# Mutating a nanobody against AlkB homolog 7

Target, AlkB homolog 7: MGWEWLLRARGSSGGRVSWGWGQGAIHGFRETEIAQWSEESREILQRVRDEAFPPGMSQLSLVHVLDLDKSGYIKPHIDSVKFCGCTIAGLSLLSSSVMRLVSEQNPEDWMDLLLPRRSLYILRGPARYEFTHEILKDEESFFDGQKIPRERRISVICRNLPILPAPT

Starting nanobody, numbered sequentially along the chain: QVQLQESGGGLVQAGGSLRLSCAASGSISSLKYVGWYRQAPGKEREQVAGIFLDGYTAYADSVKGRFTISRDNDTVYLQMNSLKPEDTAVYYCAAVERLFSSFTDEFDYWGQGTQVTVSS

The predicted pose of the binder on its target:
């Protein structure tokens, strides 16, 4: 069964389509946030969650599904600390892409990650909080000097629950 | 556009209880998170409690065990028990329609606020 089935499961949440003129970090995409999944999709998601989250960690049941077209890209960003906890686990589907992490404190401290299709990535610690991450647009999409062409990419992102911020 | 309206504030003696309501115009089911915030005179606004669409709740340490956030179809509630004078503040509800598509911590909607006063 292909990972595309995961995205076409009978989730009940409405999807949103956004086109590339926006002020946000994500361009050329469709997205939805789904809590209810078919039995088959839940089994696959449970494997992701078992790999990424220790037993007893409270997790968000809402799963972010992001469908990025071949002209789409994601600008450098750090995910919300208000709504997302310390661990982000993303299943990267359909095509290979390059994720770039750049330290906010020291921009010369950066790295590129190749994300093959059907790969799982996990962001924790400094990678979660101190580095921006992005998906390179096609013109910039190289890994170790090799062109990694941008194609349609689907990511399925599980997150744990945030801790309420301390009083200021 | 969604508009949030708080109600249920008022004057209560220490040890008493109040129940705040946050009603949304339009469909509250489109809101993925609703939070309660409070601001006392001369202090910064602070988060009190929050509830996610899936029913998970979170509380500030200062209110844990005394306050309970809940929701039904159209309304989010904050049950405040064992109130103390330091709970005196204007209480606001705030909400977002999407958790993950914005990279800022800004809320999409804020209510106008309701005053809670706890006398000693």
């Amino acid at each position: 069964m292909g990972w595309e089935w995961l995205l076409r499961a009978r989730g009940s949440s409405g999807g949103r389509v956004s086109w590339g003129w926006g002020q946000g970090a994500i361009h050329g995409f469709r997205e939805t946030e789904i809590a209810q999944w078919s039995e088959e999709s839940r089994e696959i998601l449970q494997r992701v969650r078992d790999e990424a989250f220790p037993p007893g960690m409270s997790q968000l049941s809402l799963v972010h599904v992001l469908d990025l077209d071949k002209s789409g890209y994601i600008k450098p960003h750090i995910d919300s600390v208000k709504f997302c906890g310390c661990t982000i686990a993303g299943l990267s589907l359909l095509s290979s892409s390059v994720m770039r992490l750049v330290s906010e404190q020291n921009p010369e401290d950066w790295m590129d990650l190749l994300l093959p299709r059907r790969s799982l990535y996990i962001l924790r610690g400094p990678a979660r909080y101190e580095f921006t991450h992005e998906i390179l647009k096609d013109e910039e999409s190289f890994f170790d000097g090799q062109k990694i062409p941008r194609e349609r990419r689907i990511s399925v992102i599980c997150r744990n629950l945030p801790i309420l911020p301390a009083p200021t | 556009q969604v508009q949030l309206q708080e109600s249920g504030g008022g004057l209560v003696q220490a040890g008493g209880s109040l129940r705040l309501s946050c009603a949304a115009s339009g469909s509250i089911s489109s809101l993925k998170y609703v939070g309660w915030y409070r601001q006392a005179p001369g202090k910064e606004r602070e988060q009190v409690a929050g509830i996610f669409l899936d029913g998970y709740t979170a509380y500030a340490d200062s209110v844990k065990g005394r306050f309970t956030i809940s929701r039904d179809n159209d309304t989010v509630y904050l049950q405040m028990n064992s109130l103390k004078p330091e709970d005196t503040a204007v209480y606001y509800c705030a909400a977002v329609e999407r958790l993950f598509s914005s990279f800022t911590d800004e809320f999409d909607y804020w209510g106008q606020g309701t005053q809670v006063t706890v006398s000693s």

All structures and binding outcomes here were predicted by computation, and none was tested by experiment.

## The CDR2 and CDR3 edges

The first mutant had valine in place of Ala58, and in predicted binding it tied with the parent, meaning the best design so far. In the binder's CDR2, Ala58 had rested against target Leu164. Valine found no lasting contact, and binder Phe103 lost touch with target Ala25. The extra bulk bought nothing in this setting, and the parent was kept.

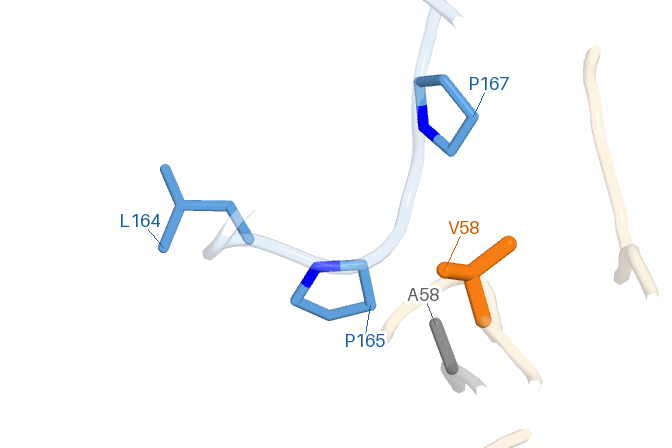
Valine in place of Ala58, with the old side chain in gray, the new one in orange, and target Leu164, Pro165 and Pro167 in blue. Throughout, dashed lines are the polar contacts of just the one model drawn; the text goes by what most predictions agree on, which may be fewer bonds.

In models of the complex, the mutant with serine in place of Asp54 bound about as favorably as the parent. This CDR2 aspartate had hydrogen-bonded to both the side chain and the backbone of target Ser61, which the shorter serine only grazed. Binder Phe103 also traded target Ala25 for Phe29. The Ser61 bonds seemed dispensable here, but the mutation was not adopted.

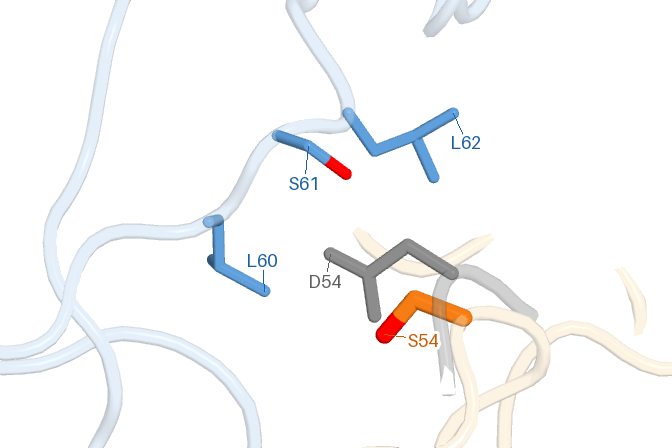
Serine in place of Asp54, beside target Leu60, Ser61 and Leu62.

Leucine in place of Phe103 was modeled next, and it appeared to leave binding unaffected. The CDR3 ring had lain on target Ala25 and Ile26, whereas leucine leaned toward target Gln23, and binder Asp105 stopped packing against target Lys82. This edge apparently tolerated a smaller hydrophobic residue. The parent stayed the same.

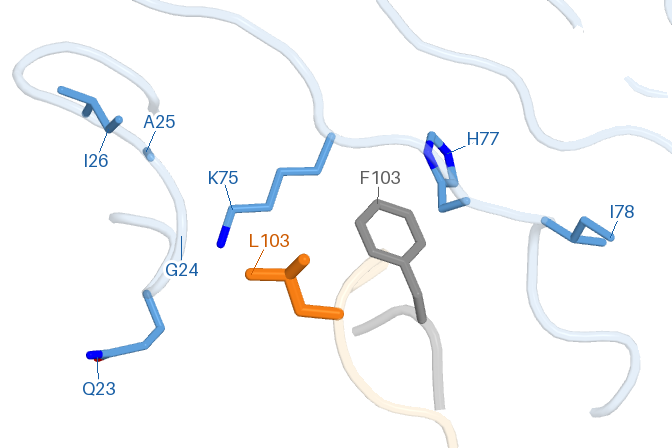
Leucine in place of Phe103, with target residues including Gln23, Ala25, Ile26 and His77.

## CDR2 and the target loop around Ser61

Tyrosine in place of Phe52, together with aspartate in place of Tyr56, was predicted to make the nanobody bind better. Tyr52 kept the old ring's contacts with target Leu60 and Leu161, exchanged Pro162 for Leu62, and added a hydrogen bond to the backbone of target Phe83. Asp56 stayed against target Leu161 and formed hydrogen bonds to the side chain and backbone of target Ser61, both suitable donors for a carboxylate.

Other contacts shifted too: binder Lys32 moved from target Leu62 to Glu33, and binder Asp54 settled against Leu62. Both mutations added polar contacts, so this comparison could not credit either alone. The double mutant became the parent.

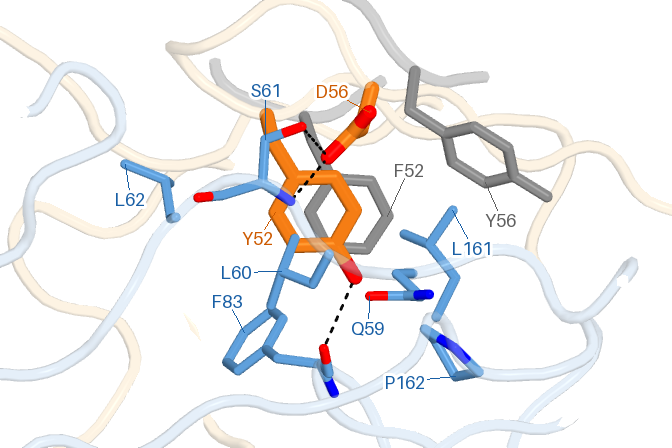
Tyrosine in place of Phe52 and aspartate in place of Tyr56, among target Leu60, Ser61, Leu62, Phe83 and Leu161.

Given serine in place of Tyr52 and tyrosine in place of Asp56, the next mutant was expected to fall short of the parent in binding. Ser52 scarcely reached target Leu60 and Leu161 and made no bond to Phe83. Tyr56 lay against target Ser58 and Leu161 without bonding to Ser61. Removing a ring from the leucine patch and giving up the aspartate's bonds were both plausible costs. Tyr52 and Asp56 were retained.

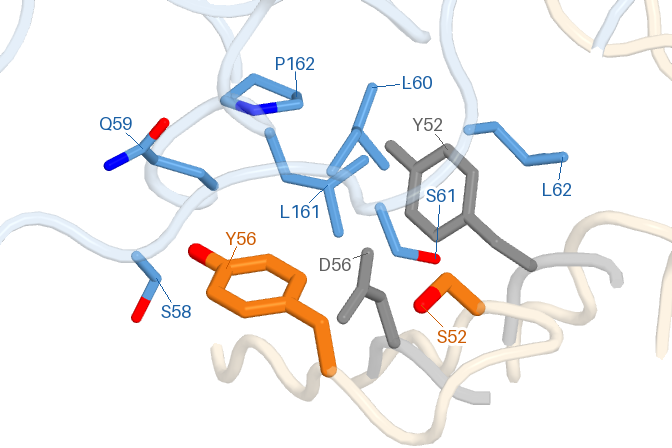
Serine in place of Tyr52 and tyrosine in place of Asp56, near target Ser58, Leu60, Ser61 and Leu161.

## The hydrophobic surfaces around target Phe83 and Leu161

With proline in place of Val96, predicted affinity improved over the parent. Both residues sat against target Phe83 at the start of CDR3, so the local contact did not explain the gain. Farther off, binder Glu46, Gln47 and Phe103 gained packing against target Pro167, Leu164 and Asp79, respectively. The backbone of binder Leu99 and Phe100 lost its hydrogen bonds to target Glu33, and Gln47 lost one to target Ala166. Proline restricts the backbone and may have favored a loop shape that fitted better overall. This mutant became the parent.

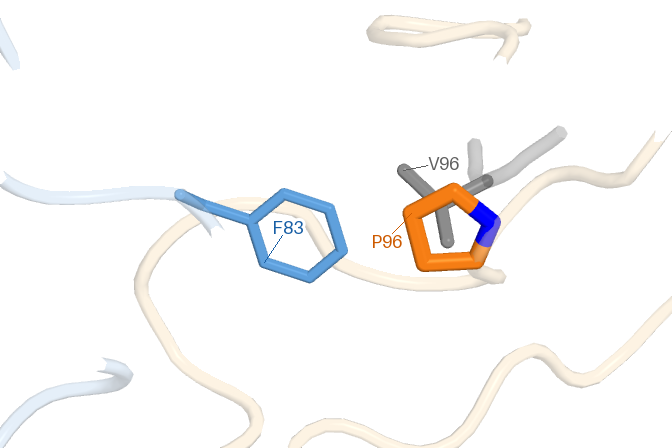
Proline in place of Val96, next to target Phe83.

When alanine in place of Leu99 was set against the parent, the predicted advantage went to the parent by a wide margin. Leu99 in CDR3 had pressed on target Phe83, and the mutant could not be placed reliably on the target. A methyl group was probably too small to cover that aromatic ring, though there were no dependable new contacts to confirm this. Leucine stayed.

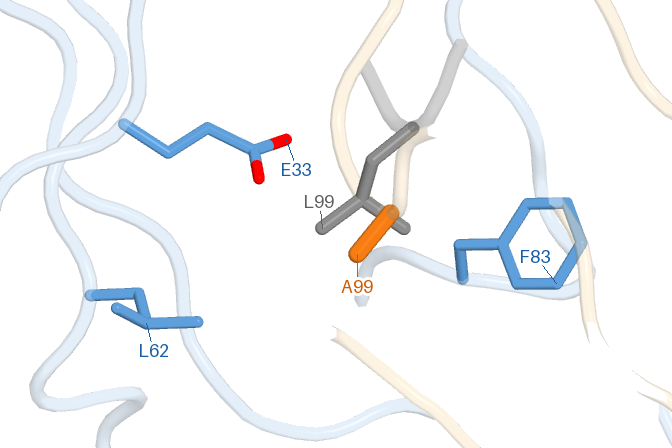
Alanine in place of Leu99, with target Glu33, Leu62 and Phe83.

In the modeled complex, valine in place of Ala58, now made on the current parent, gave more favorable binding. Alanine had reached only target Leu164, while the branched valine met Leu161, Pro162 and Leu164, a nonpolar surface well matched to it. Binder Asp56 also gained contact with target Leu60. The same mutation had tied in the starting design, so the intervening changes had perhaps brought this patch within reach. Val58 was carried forward.

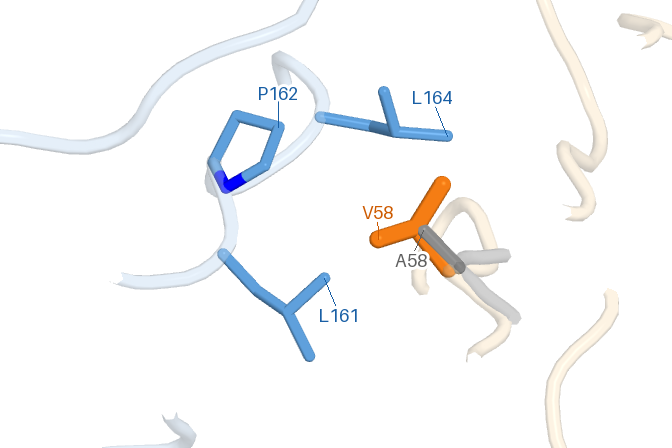
Valine in place of Ala58, beside target Leu161, Pro162 and Leu164.

The next mutation modeled was isoleucine in place of Phe100, and it appeared to impair binding. The CDR3 phenylalanine had nestled among target Glu33, Leu60, Leu62, His64, Cys84 and Arg159. Isoleucine kept His64, Cys84 and Arg159 and picked up Asp79, but lost Glu33 and both leucines. The salt bridge from binder Lys32 to target Glu33 also disappeared. The site seemed to need the reach of a flat ring as well as hydrophobicity, and Phe100 was kept.

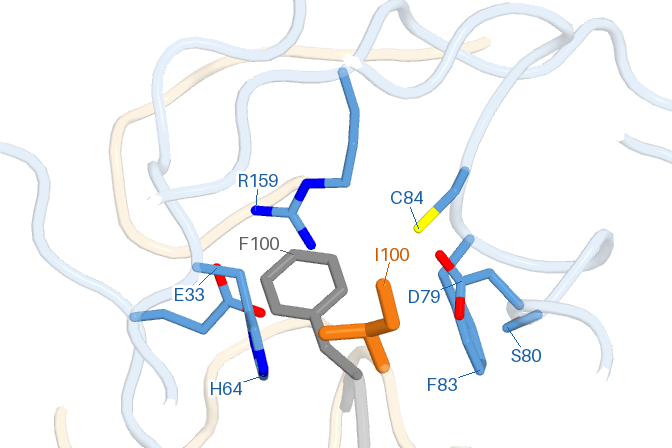
Isoleucine in place of Phe100, with target residues including Glu33, His64, Asp79, Cys84 and Arg159.

## The CDR2 flanks and the base of CDR3

Glycine in place of Asp54, combined with valine in place of Pro96, was predicted to make the nanobody bind worse. Asp54 had touched target Ala35 and Leu62 and hydrogen-bonded to Ser61, whereas glycine only brushed Ala35 and Ser61. Val96 still met target Phe83, and the backbone bonds from binder Leu99 and Phe100 to target Glu33 returned. Undoing the proline likely contributed, given its earlier effect, but glycine's share could not be separated. Neither mutation was kept.

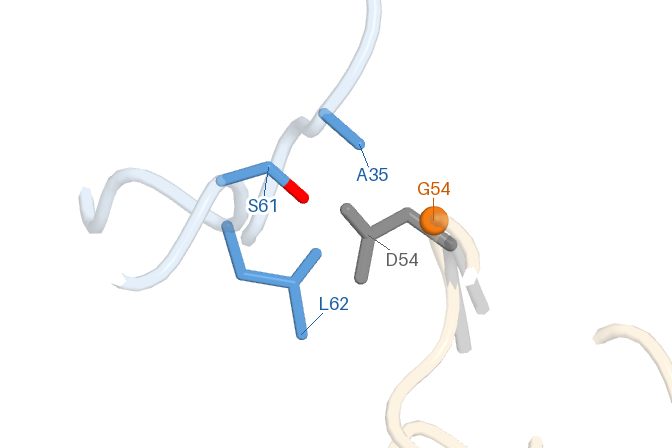
Glycine in place of Asp54, near target Ala35, Ser61 and Leu62.

Given alanine in place of Asp54 alone, the mutant was expected to equal the parent in binding. Alanine held on to target Leu62 but gave up Ala35 and the bond to Ser61. Binder Asp56 gained packing against target Ser61, while binder Lys32 lost its packing on target Glu33. As with serine earlier, the result suggested that position 54 did not need a carboxylate. The parent was unchanged.

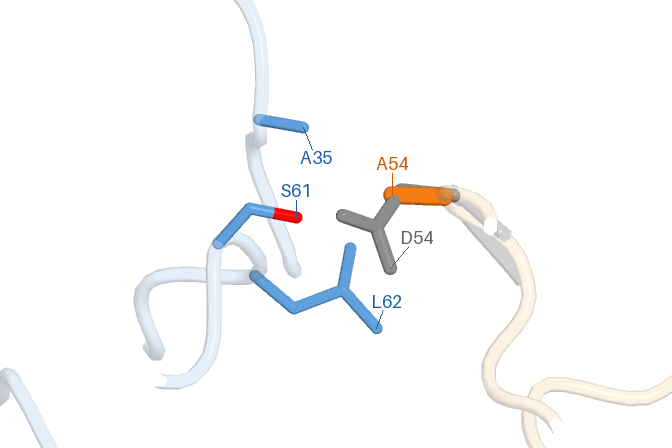
Alanine in place of Asp54, with target Ala35, Ser61 and Leu62.

With threonine in place of Tyr59, computed affinity stayed at about the parent's level. Both side chains merely skimmed target Leu164 from the end of CDR2, so there was probably little to lose or gain. Tyr59 remained.

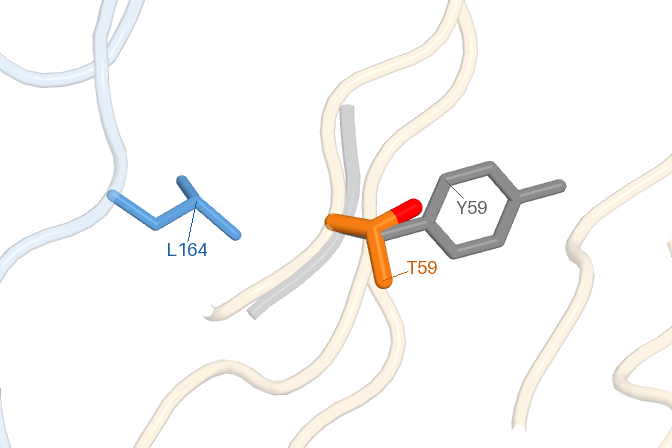
Threonine in place of Tyr59, near target Leu164.

## The sides of CDR3

Serine in place of Thr104 came out even with the parent in predicted binding. Threonine had made no consistent contact, and serine came only marginally close to target Ser80 and Phe83. Binder Phe100 slipped off target Leu62 at no evident cost. Position 104 appeared peripheral, and threonine was left in place.

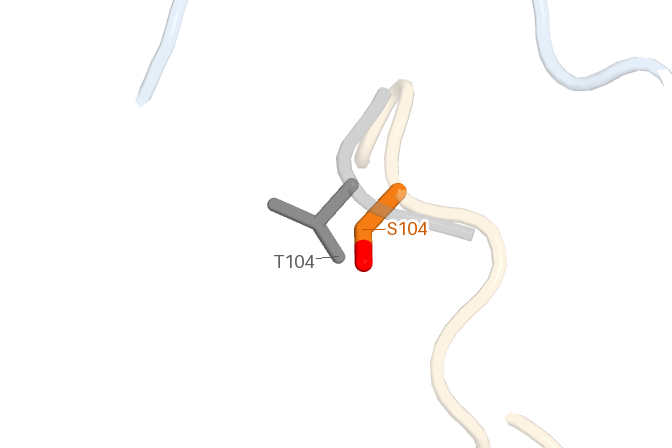
Serine in place of Thr104, with no target residue near enough to be drawn.

In the computed complex, the mutant with tryptophan in place of Arg98 bound far less favorably than the parent. Arginine had only lightly touched target Ser18, Phe29 and Glu31. Tryptophan lay against target Arg16, Glu31, Thr32 and Glu33, and the backbone of binder Leu99 and Phe100 bonded to Glu33 again. In CDR2, binder Asp54 lost target Leu62, and binder Asp56 lost target Leu60 and ceded its bond with the Ser61 backbone to Asp54.

The bulky ring may have shifted the binder's seating, and losing a positive charge near two glutamates may also have hurt. More contact at the mutated residue did not mean a better interface, and Arg98 was kept.

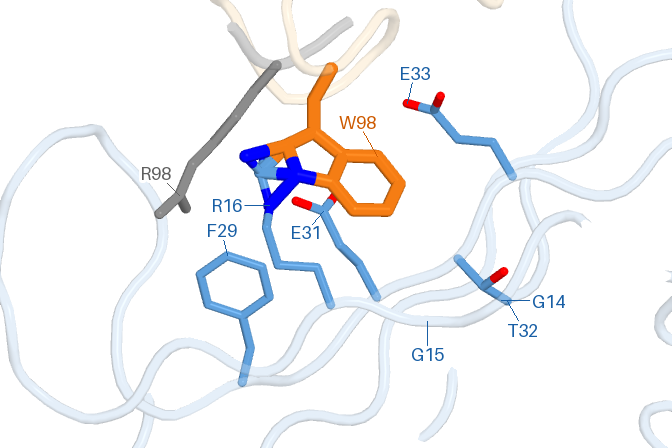
Tryptophan in place of Arg98, with target residues including Arg16, Phe29, Glu31, Thr32 and Glu33.

## The target loop from His77 to Phe83

Phenylalanine in place of Tyr52, when modeled, appeared to leave binding unchanged. Without the hydroxyl, the hydrogen bond to the backbone of target Phe83 vanished, but the ring kept target Leu60, Leu62 and Leu161 and added packing against Phe83 and Pro162. The ring therefore seemed to matter more than the hydroxyl. This also hinted that Asp56 had driven the earlier paired gain, although the background had since changed. Tyr52 stayed.

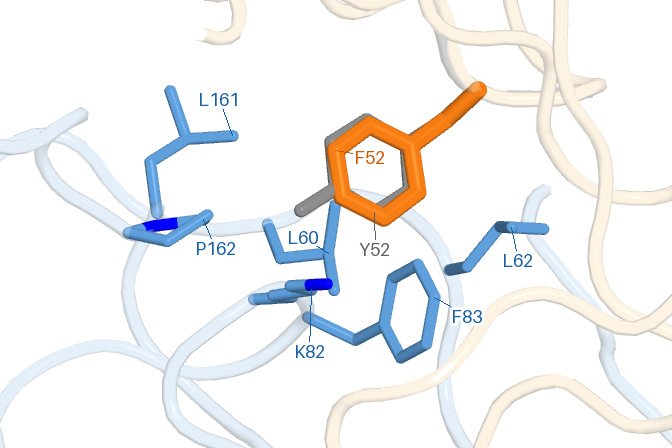
Phenylalanine in place of Tyr52, among target Leu60, Leu62, Phe83, Leu161 and Pro162.

Arginine in place of both Tyr33 and Phe103 was predicted to make the nanobody bind far worse. Tyr33 in CDR1 had rested on target Phe83, and Phe103 had spanned target Ala25, Ile26, His77 and Asp79. The mutant yielded no trustworthy arrangement of the complex. Flexible, charged side chains were probably poor substitutes for rings on these partly nonpolar surfaces, but the loss could not be assigned to either mutation. The parent was retained.

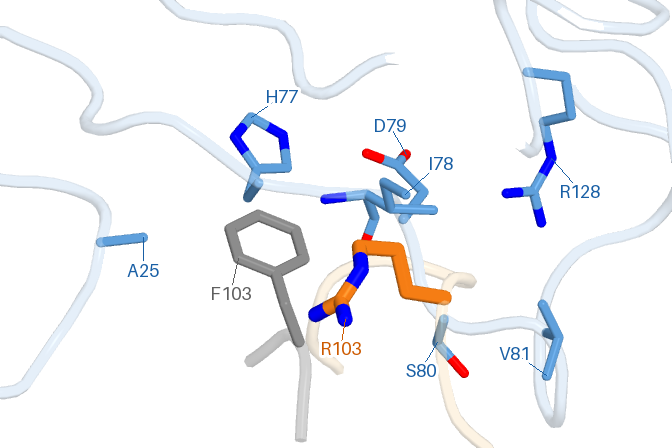
Arginine in place of Phe103, overlaid on the parent's pose, with target residues including Ala25, His77 and Asp79.

Given glutamate in place of Leu99 and serine in place of Asp105, the mutant was expected to fall far short of the parent in binding. Leu99 had covered target Phe83, while Asp105 had hydrogen-bonded to target Ser80 and the backbone of Val81 and Lys82. The mutant's position on the target was too uncertain to give contacts. A charge beside Phe83 could have been enough, since alanine at position 99 had also fared badly, so the cost of Ser105 remained unknown. Neither mutation was adopted.

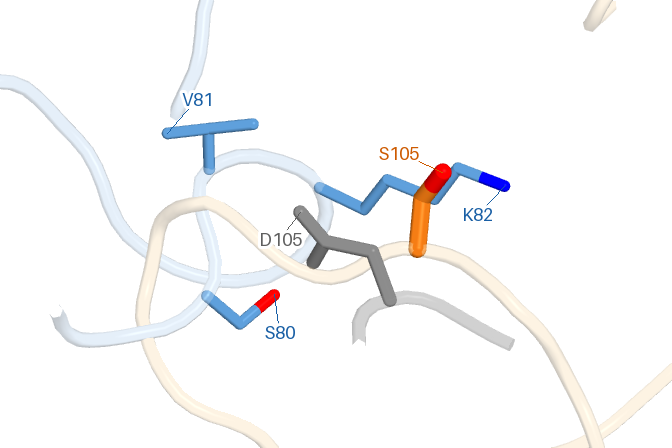
Serine in place of Asp105, overlaid on the parent's pose, beside target Ser80, Val81 and Lys82.

## The whole interface

The best design overall: QVQLQESGGGLVQAGGSLRLSCAASGSISSLKYVGWYRQAPGKEREQVAGIYLDGDTVYADSVKGRFTISRDNDTVYLQMNSLKPEDTAVYYCAAPERLFSSFTDEFDYWGQGTQVTVSS

It carried tyrosine in place of Phe52, aspartate in place of Tyr56, valine in place of Ala58 and proline in place of Val96. Its interface was modeled with confidence, and it was predicted to bind far better than the starting nanobody.

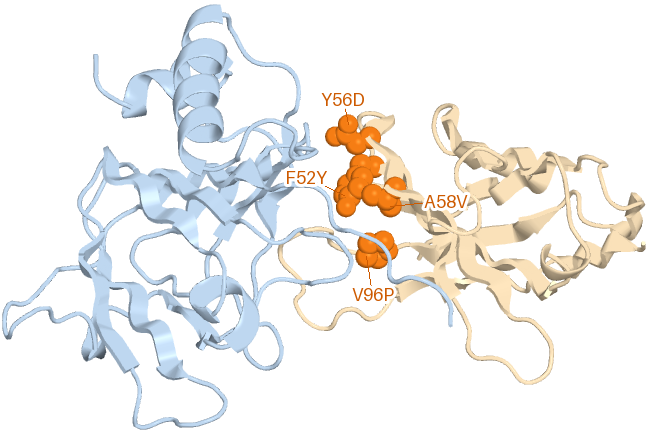
The whole final complex, with the target in pale blue, the binder in pale orange and the side chains that differ from the start as orange spheres.

The predictions favored a binder that surrounded target Phe83 with aromatic and aliphatic side chains, here Tyr33, Pro96, Leu99 and Phe107. Single mutations supported leucine at 99 and proline at 96, along with a ring at 100 that reached from target His64 to Leu60 and Leu62. In CDR2, they favored either tyrosine or phenylalanine at 52 and, once the other mutations were present, valine at 58 against target Leu161, Pro162 and Leu164.

Polar contacts bordered this core, with binder Asp56 bonded to target Ser61, binder Asp105 to target Ser80 through Lys82, and binder Lys32 to target Glu33, though none of these residues was mutated alone. Binder positions 54, 59 and 104 tolerated smaller residues, and 103 accepted leucine in the starting design.

The predictions disfavored shrinking Leu99, replacing the ring at 100 with isoleucine, and putting tryptophan at 98. Paired mutations also cautioned against removing the ring at 52 and against placing charged side chains on the nonpolar surface around target Phe83.